# Tuning a minibinder against argininosuccinate lyase

The target is argininosuccinate lyase from Alphaproteobacteria, possibly a single domain of it: MKTFLTAASAAALLAFQAPAHAEDLEFLLVNDSSADLVEFNVSPASSDDWEGNLMEGGYLAPGYEIGVLIADGATTCVYDIRGSFADGSEAEDYGLDLCDLGEYTFTD

The starting minibinder has 79 residues: PPRVPADENESGIRLFFRVPNVSEEEVARLWNGSIEFEDDDGNDFELRYDKDKNIVYLFYIDPDTGDKKLLAFLPAPPQ

Structure prediction before any mutation:
């Protein structure tokens, strides 16, 4: 059935589609900058607000890395990331596909 | 590799230390003081639990001097 592979698949695609990410996502956060990372935020790209500061009560020195686990049950792969550093600098990155990312790096 | 803090039944987004080349049983000893581990490159590290502050510290261990350099710390879950 020639024309229905794309359209009829709306119902059949629902039968064959896994949730966007029913499983947890994990990646490494690397601080390849010259300053301590003292704030870190991750939120779904659809959200207008940063969630909590994940680095509250912690920090990550230059030249090292820490694991990030996303177990929020969301159906999106697309997130925004923010970092704030001890020297007062800030970095933001929007629209990241975290289902395919193994590592995210802050640089100077 | 085992995670510190370990996987919990809580949903959300969180940070953790990877602890390669040690078993989950060895990692559990952290809550009694400290553990050491080696990464795949041969670098040595120590995780240390401060029960008074409920914080886990990560140190790098200098292979020549044994001096420890603080790399990171995270709040620990309730113990």
């Amino acid at each position: 059935m020639k024309t229905f592979l794309t359209a009829a698949s709306a119902a059949a695609l629902l039968a064959f589609q896994a949730p966007a990410h029913a499983e947890d996502l994990e990646f490494l956060l690397v601080n390849d900058s010259s300053a301590d990372l003292v704030e870190f935020n991750v939120s779904p790209a659809s959200s207008d607000d940063w969630e909590g500061n994940l680095m509250e009560g912690g920090y990550l020195a230059p030249g090292y890395e820490i694991g990030v686990l996303i177990a929020d049950g969301a159906t999106t792969c697309v997130y925004d990331i923010r970092g704030s550093f001890a020297d007062g600098s800030e970095a933001e990155d929007y629209g990241l596909d975290l289902c395919d990312l193994g590592e995210y790096t802050f640089t100077d | 590799p085992p995670r510190v803090p370990a996987d919990e039944n809580e949903s959300g987004i969180r940070l953790f230390f990877r602890v390669p080349n040690v078993s989950e049983e060895e990692v559990a000893r952290l809550w009694n003081g400290s553990i050491e581990f080696e990464d795949d490159d041969g670098n040595d590290f120590e995780l240390r639990y401060d029960k008074d502050k409920n914080i886990v510290y990560l140190f790098y261990i200098d292979p020549d001097t044994g001096d420890k350099k603080l790399l990171a710390f995270l709040p620990a879950p309730p113990q």

The site combines the target strand running from Tyr64 to Ile70, nearby strand residues such as Glu26, Phe40 and Val42, and loop residues between Glu51 and Ala61. Binder strand 2 pairs backbone to backbone with target Gly67, Leu69 and Ala71, while binder strand 6 does the same with target Tyr59 and Ala61. All structures here, and all gains, losses and ties, are computed rather than measured.

Each design is built on the current lead and compared with it, beginning with the starting binder.

## 1. Asp7Val

With Asp7Val, predicted affinity is essentially unaltered. Neither side chain at this strand 1 position makes a lasting contact with the target, which probably explains the tie. Binder Ser11 gains a hydrogen bond to target Glu51, without evident benefit. The mutation is not kept.

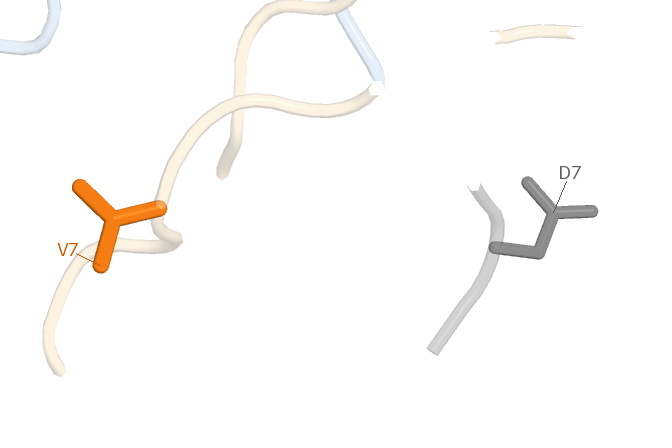
Asp7Val, with the old binder laid onto the new pose, the old side chain gray and the new one orange; target residues, blue in close-ups, are too distant to appear here. In every panel, a dashed line is a polar contact in that particular model; the description keeps to bonds found in a majority of the models.

## 2. Arg3Leu + Leu71Trp

Arg3Leu + Leu71Trp leaves the modelled hold on the target far looser, and both are dropped. Leucine on strand 1 cannot replace the salt bridge from binder Arg3 to target Glu26. On strand 6, Trp71 retains the backbone bond to target Ala61 and the contact with target Tyr64. The lost charge pair, the added bulk or both could be responsible.

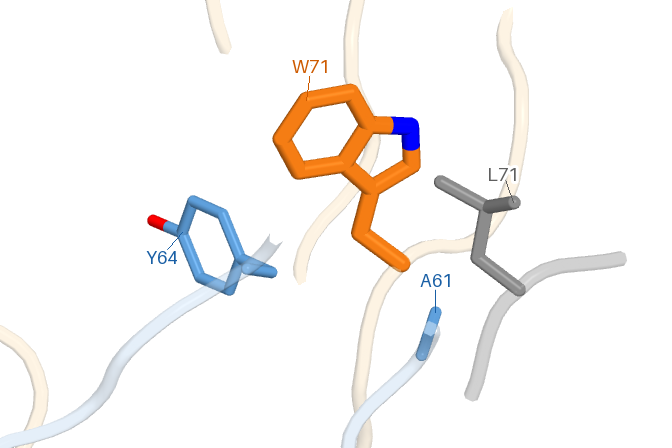
Leu71Trp beside target Ala61 and Tyr64.

## 3. Gly12Tyr + Phe16Leu

Gly12Tyr + Phe16Leu is predicted to underperform the current lead by a wide margin. On strand 2, Tyr12 adds a backbone bond to target Asp72 and rests against Ala71. Leu16 keeps the backbone bond to target Gly67 but lacks the phenyl ring's contacts with target Glu26 and Val68. The pose also shifts and binder Arg3 loses its salt bridge. Neither mutation can be blamed alone, and neither is kept.

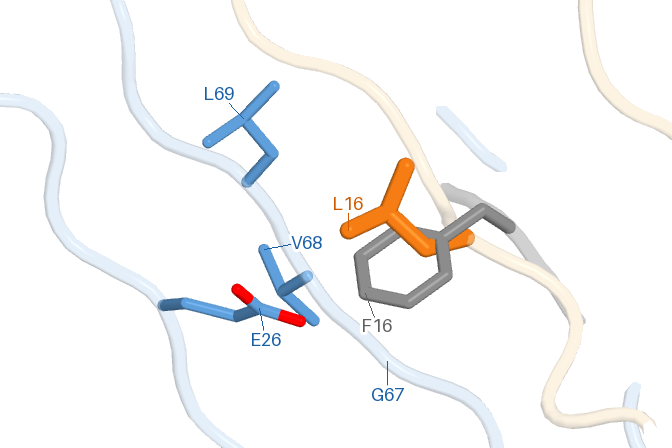
Phe16Leu with target Glu26, Gly67, Val68 and Leu69.

## 4. Leu70Tyr

Leu70Tyr is an affinity-reducing change in the model and is set aside. On strand 6, Leu70 lies against target Tyr59 and hydrogen-bonds to it through the backbone. Tyrosine preserves the packing but loses the bond, perhaps because accommodating the ring displaces the main chain.

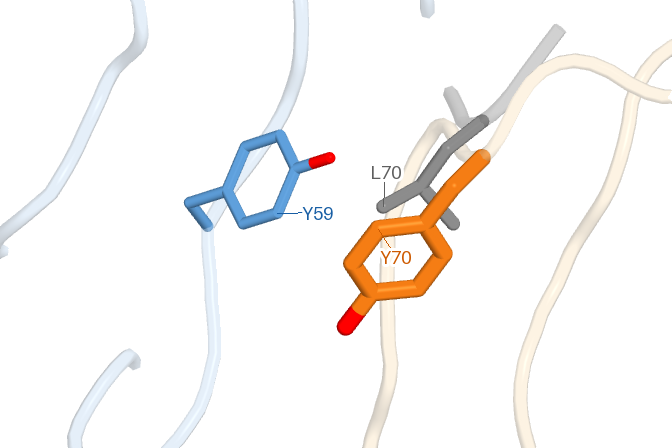
Leu70Tyr next to target Tyr59.

## 5. Leu15His

Owing to Leu15His, the complex is expected to weaken sharply. Leu15 projects from strand 2 into a hydrophobic pocket formed by target Phe40, Leu54, Met55, Ile66 and Val68. Histidine bonds to the target's Gly67 backbone but loses Val68, and binder Ile13 comes off target Val42. A rigid, polar ring seems to fit this pocket poorly, and leucine stays.

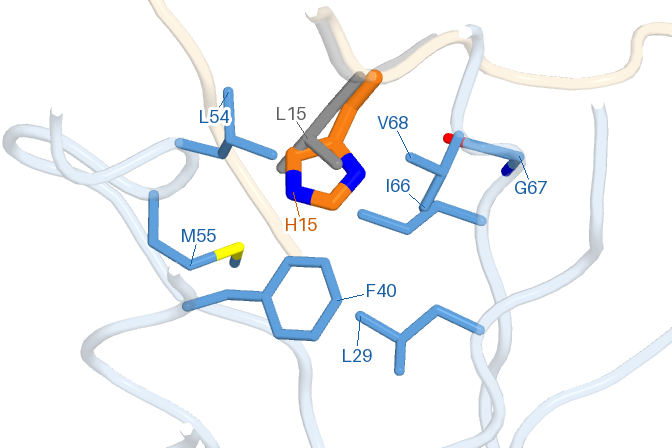
Leu15His among target residues including Phe40, Leu54, Met55, Ile66, Gly67 and Val68.

## 6. Ile13Leu + Leu15His

With Ile13Leu + Leu15His, predicted affinity is severely compromised, and the pair is discarded. In the current lead, Ile13 touches target Val42, Leu54 and Ile70. The variant has no reliable pose from which to read new contacts. His15 was already very costly alone, so this says little about Leu13.

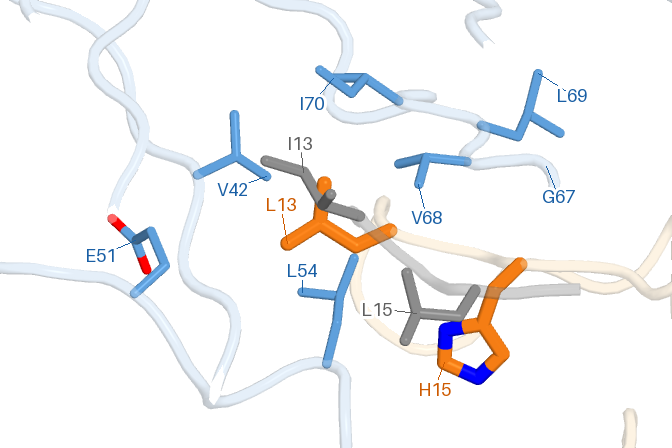
Ile13Leu + Leu15His with target residues including Val42, Leu54, Val68 and Ile70.

## 7. Ile13Tyr

Ile13Tyr leaves the computed grip about as it was. Tyrosine maintains the contacts with target Val42, Leu54 and Ile70, extends to Glu51 and Asp72, and hydrogen-bonds to the latter. There appears to be room for a ring here, but the extra contacts bring no clear gain, so Ile13 remains.

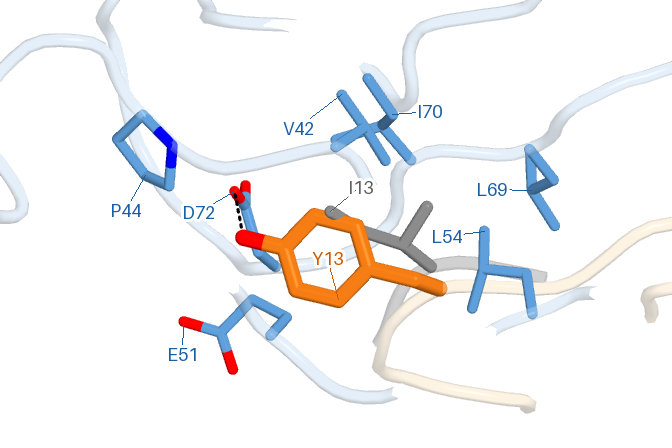
Ile13Tyr with target residues including Val42, Glu51, Leu54, Ile70 and Asp72.

## 8. Arg3Glu + Leu15Tyr

Arg3Glu + Leu15Tyr falls far short of the current lead in predicted binding and is rejected. The model cannot place the binder with confidence, so any explanation is inference. Glu3 would put a negative charge where arginine paired with target Glu26, and Tyr15 may overfill the hydrophobic pocket.

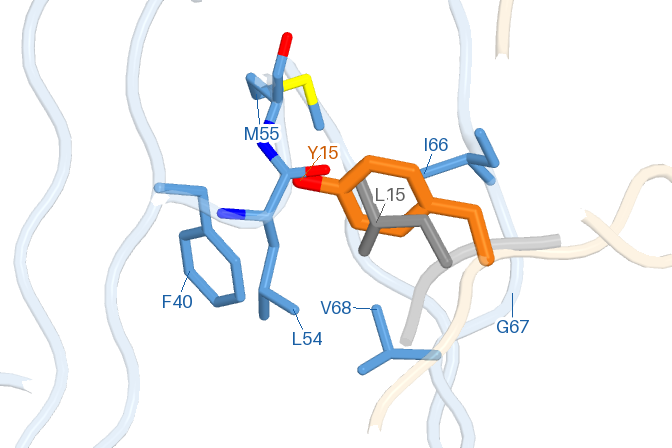
Leu15Tyr with target Phe40, Leu54, Met55, Ile66, Gly67 and Val68.

## 9. Leu71Val

Leu71Val is a predicted affinity-enhancing change, and this design becomes the current lead. Valine keeps both the backbone bond to target Ala61 and the packing against target Tyr64, which binder Tyr60 now touches as well. A shorter, beta-branched side chain suits a strand and may make room for that neighbour.

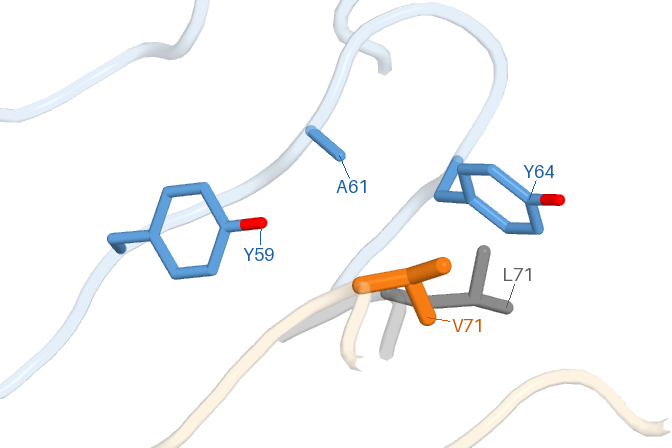
Leu71Val with target Tyr59, Ala61 and Tyr64.

## 10. Asp7Gly

After Asp7Gly, the modelled complex is about as stable as before. Glycine just grazes target Leu54, where aspartate had no persistent contact. Binder Asn9 also meets that leucine and binder Ser11 bonds to target Glu51, but binder Glu10 approaches the same acid, possibly offsetting those gains. The current lead stands.

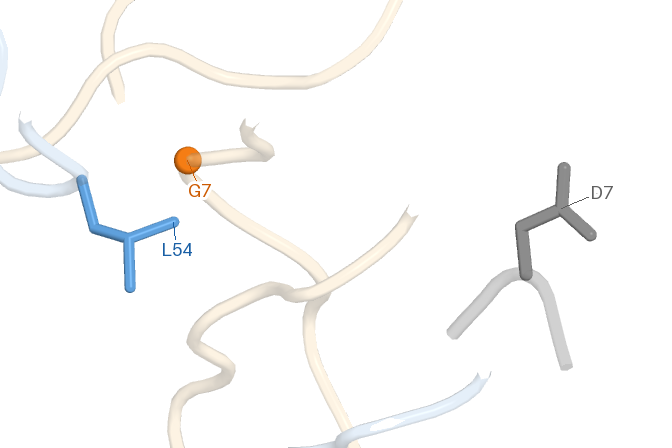
Asp7Gly near target Leu54, with the old binder laid onto the new pose.

## 11. Arg3Asn + Val71Trp

With Arg3Asn + Val71Trp, computed affinity is compromised, and neither is retained. Asn3 gives up the salt bridge to target Glu26. Trp71 keeps its backbone bond and lies against target Ala61 and Tyr64, but binder Leu58 replaces binder Tyr60 against that tyrosine, and binder Leu74 leaves target Ile66. As in design 2, charge and bulk cannot be separated.

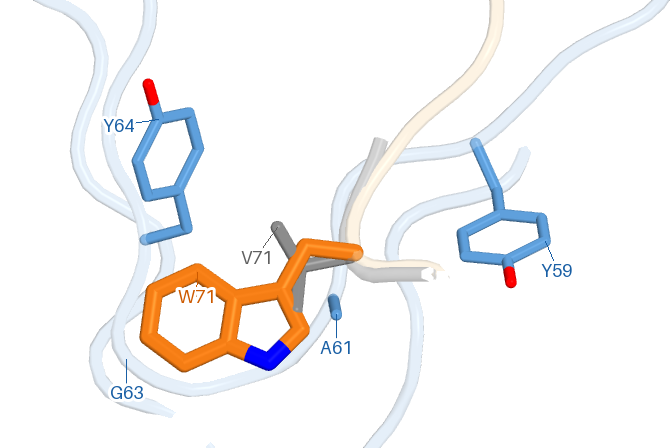
Val71Trp with target Tyr59, Ala61, Gly63 and Tyr64.

## 12. Asp7Gly + Leu70Glu

Asp7Gly + Leu70Glu tightens the predicted hold, and both join Val71 in the current lead. Glu70 preserves leucine's packing and backbone bond with target Tyr59 and adds a further hydrogen bond to it. Gly7 has no stable contact, though binder Asn9, Ser11 and Leu74 pick up target Leu54, Glu51 and Met55, respectively. Since Asp7Gly alone was neutral on the same background, Glu70 is the likely source of the gain.

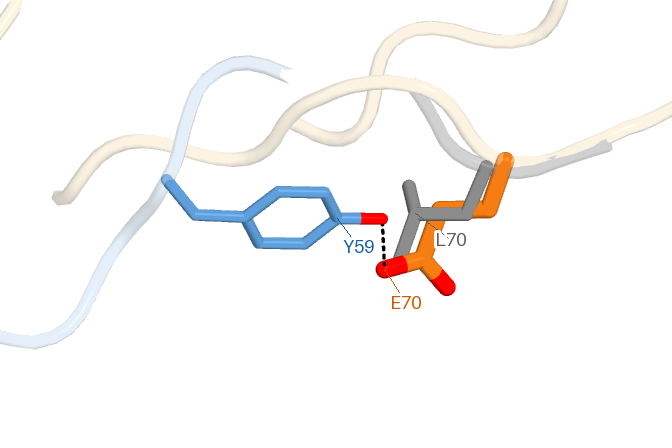
Leu70Glu beside target Tyr59.

## 13. Leu15Ser

Leu15Ser roughly matches the current lead in predicted binding and is not adopted. Serine trades leucine's pocket packing for a hydrogen bond to the backbone of target Leu54. Nearby contacts rearrange: for instance, binder Asn9 bonds to the backbone of target Val42, while binder Gly12 loses its bond to target Ala71. The contacts do not fully explain why so much packing is dispensable, but histidine's problem now looks more like shape than polarity alone.

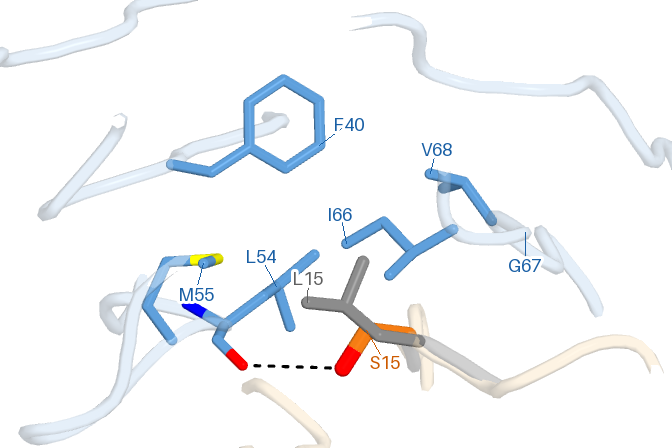
Leu15Ser amid target Phe40, Leu54, Met55, Ile66, Gly67 and Val68.

## 14. Leu15Trp

Leu15Trp greatly reduces modelled affinity, so leucine stays. Tryptophan touches all of leucine's partners, reaches target Leu29 and bonds to the backbone of target Leu54. More contacts need not mean a better fit: taken with the other variants here, the result suggests that rings crowd this pocket.

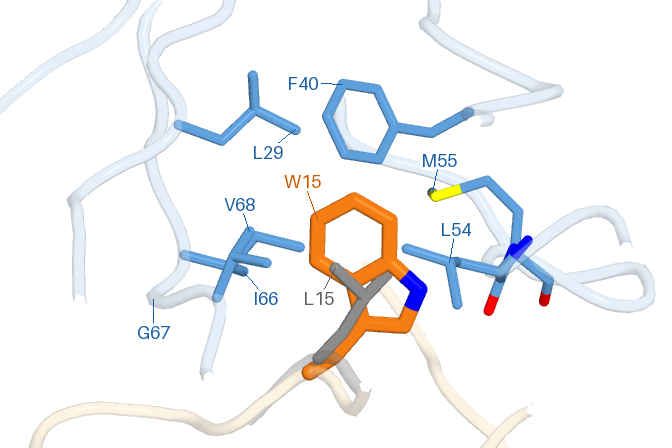
Leu15Trp among target residues including Leu29, Phe40, Leu54, Met55, Ile66 and Val68.

## 15. Ser11His

With Ser11His, the complex is expected to hold much as before. This binder loop residue exchanges a hydrogen bond to target Glu51 for packing against it, apparently an even trade. Ser11 is retained.

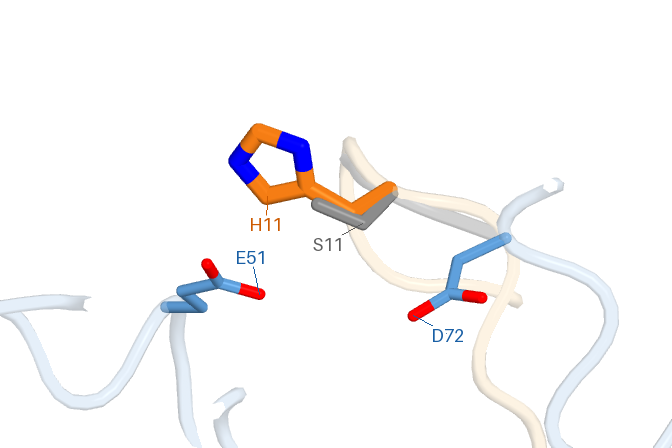
Ser11His near target Glu51 and Asp72.

## 16. Ala72Val

Predicted affinity drops with Ala72Val, which is not carried forward. Both side chains sit against target Leu60 from strand 6, but with valine, binder Pro75 loses touch with target Glu56. The extra bulk may prop this stretch away from the target loop.

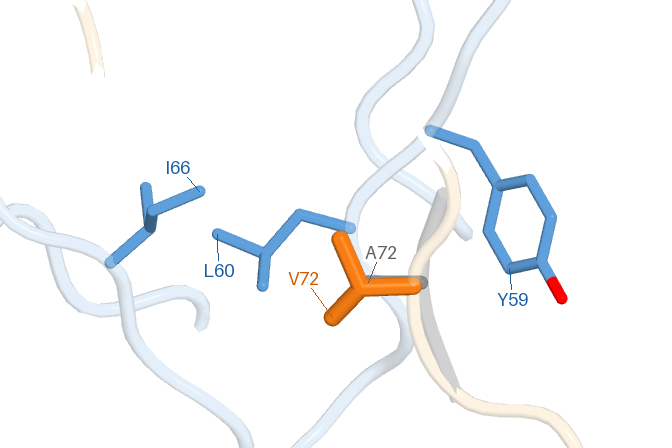
Ala72Val with target Tyr59, Leu60 and Ile66.

## 17. Ala6Val + Phe73Thr

Ala6Val + Phe73Thr makes the computed grip tighter, and both enter the current lead. On strand 1, Val6 brushes target Ile66, whereas alanine had no steady partner. Thr73 keeps the backbone bond and packing with target Tyr59 but gives up the ring's contacts with Gly57 and Gly58. Binder Asn9 and Glu10 gain packing with target Gly52 and Glu51, while strand 2 sheds some contacts, including its bond to target Ala71. These shifts do not clearly explain the gain. Both new residues favor strands, which may help, but neither can be credited alone.

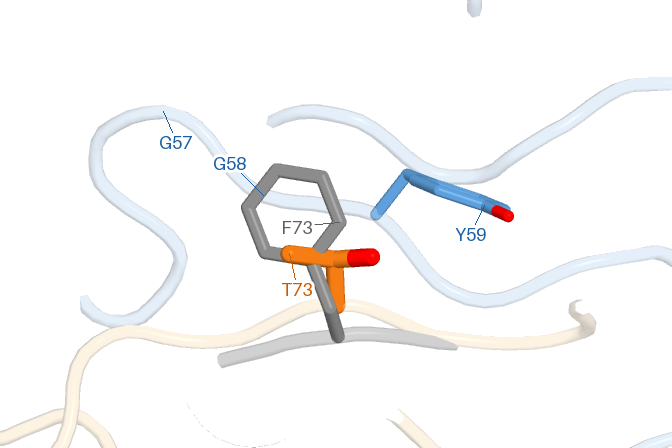
Phe73Thr alongside target Gly57, Gly58 and Tyr59.

## 18. Asn9Lys + Phe45Leu

Asn9Lys + Phe45Leu is predicted to be about level with the current lead and is not kept. Lys9 loses asparagine's hydrogen bond to target Glu51 and its packing with Gly52 and Leu54. On strand 4, Leu45 only skims target Tyr64, where phenylalanine rested against it. Binder Glu8 engages target Leu54 and Glu56, perhaps compensating, while binder Glu10 loses both its contacts and its like-charge approach to target Glu51.

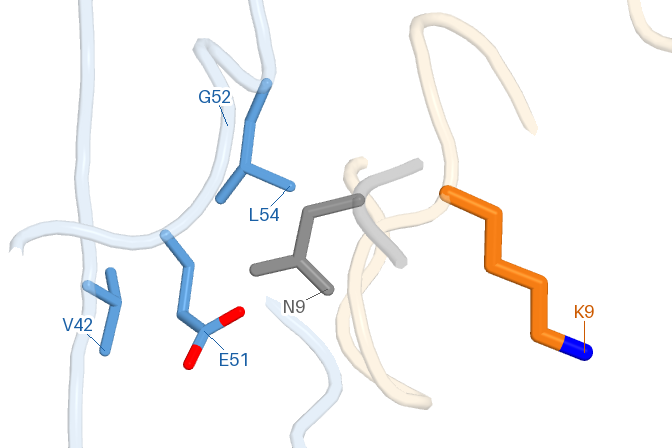
Asn9Lys with target Val42, Glu51, Gly52 and Leu54.

## What this target wants from a binder

The best overall is design 17, which carries Ala6Val + Asp7Gly + Leu70Glu + Leu71Val + Phe73Thr. It is predicted to bind far better than the start, with a confidently modelled interface.

Its sequence is: PPRVPVGENESGIRLFFRVPNVSEEEVARLWNGSIEFEDDDGNDFELRYDKDKNIVYLFYIDPDTGDKKEVATLPAPPQ

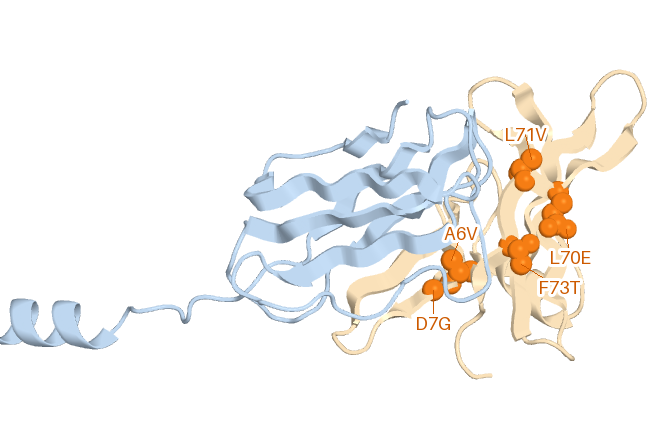
The whole final complex, with the target pale blue, the binder pale orange and side chains that differ from the start as orange spheres.

The predictions favor two binder strands anchored by backbone hydrogen bonds. On strand 2, Arg14 and Phe16 pair with target Leu69 and Gly67, while binder Ile13, Leu15 and Phe17 cover hydrophobic surface. Position 13 accepts isoleucine or tyrosine. Position 15 accepts leucine or the smaller serine, but every design with a ring there fares far worse. Binder Arg3 and Arg18 form salt bridges with target Glu26 and Glu65. Keeping Arg3 and Phe16 looks prudent, although each was replaced only alongside another mutation.

On strand 6, the predictions favor mostly compact side chains against target Tyr59, Leu60, Ala61 and Tyr64: valine at 71, alanine at 72 and, in combination with Val6, threonine at 73. Position 70 does best with a glutamate that hydrogen-bonds to target Tyr59. Added bulk is best avoided here, namely tyrosine at 70, valine at 72 and possibly tryptophan at 71. Binder positions 7, 9, 11 and 45 appear more forgiving of the mutations tried.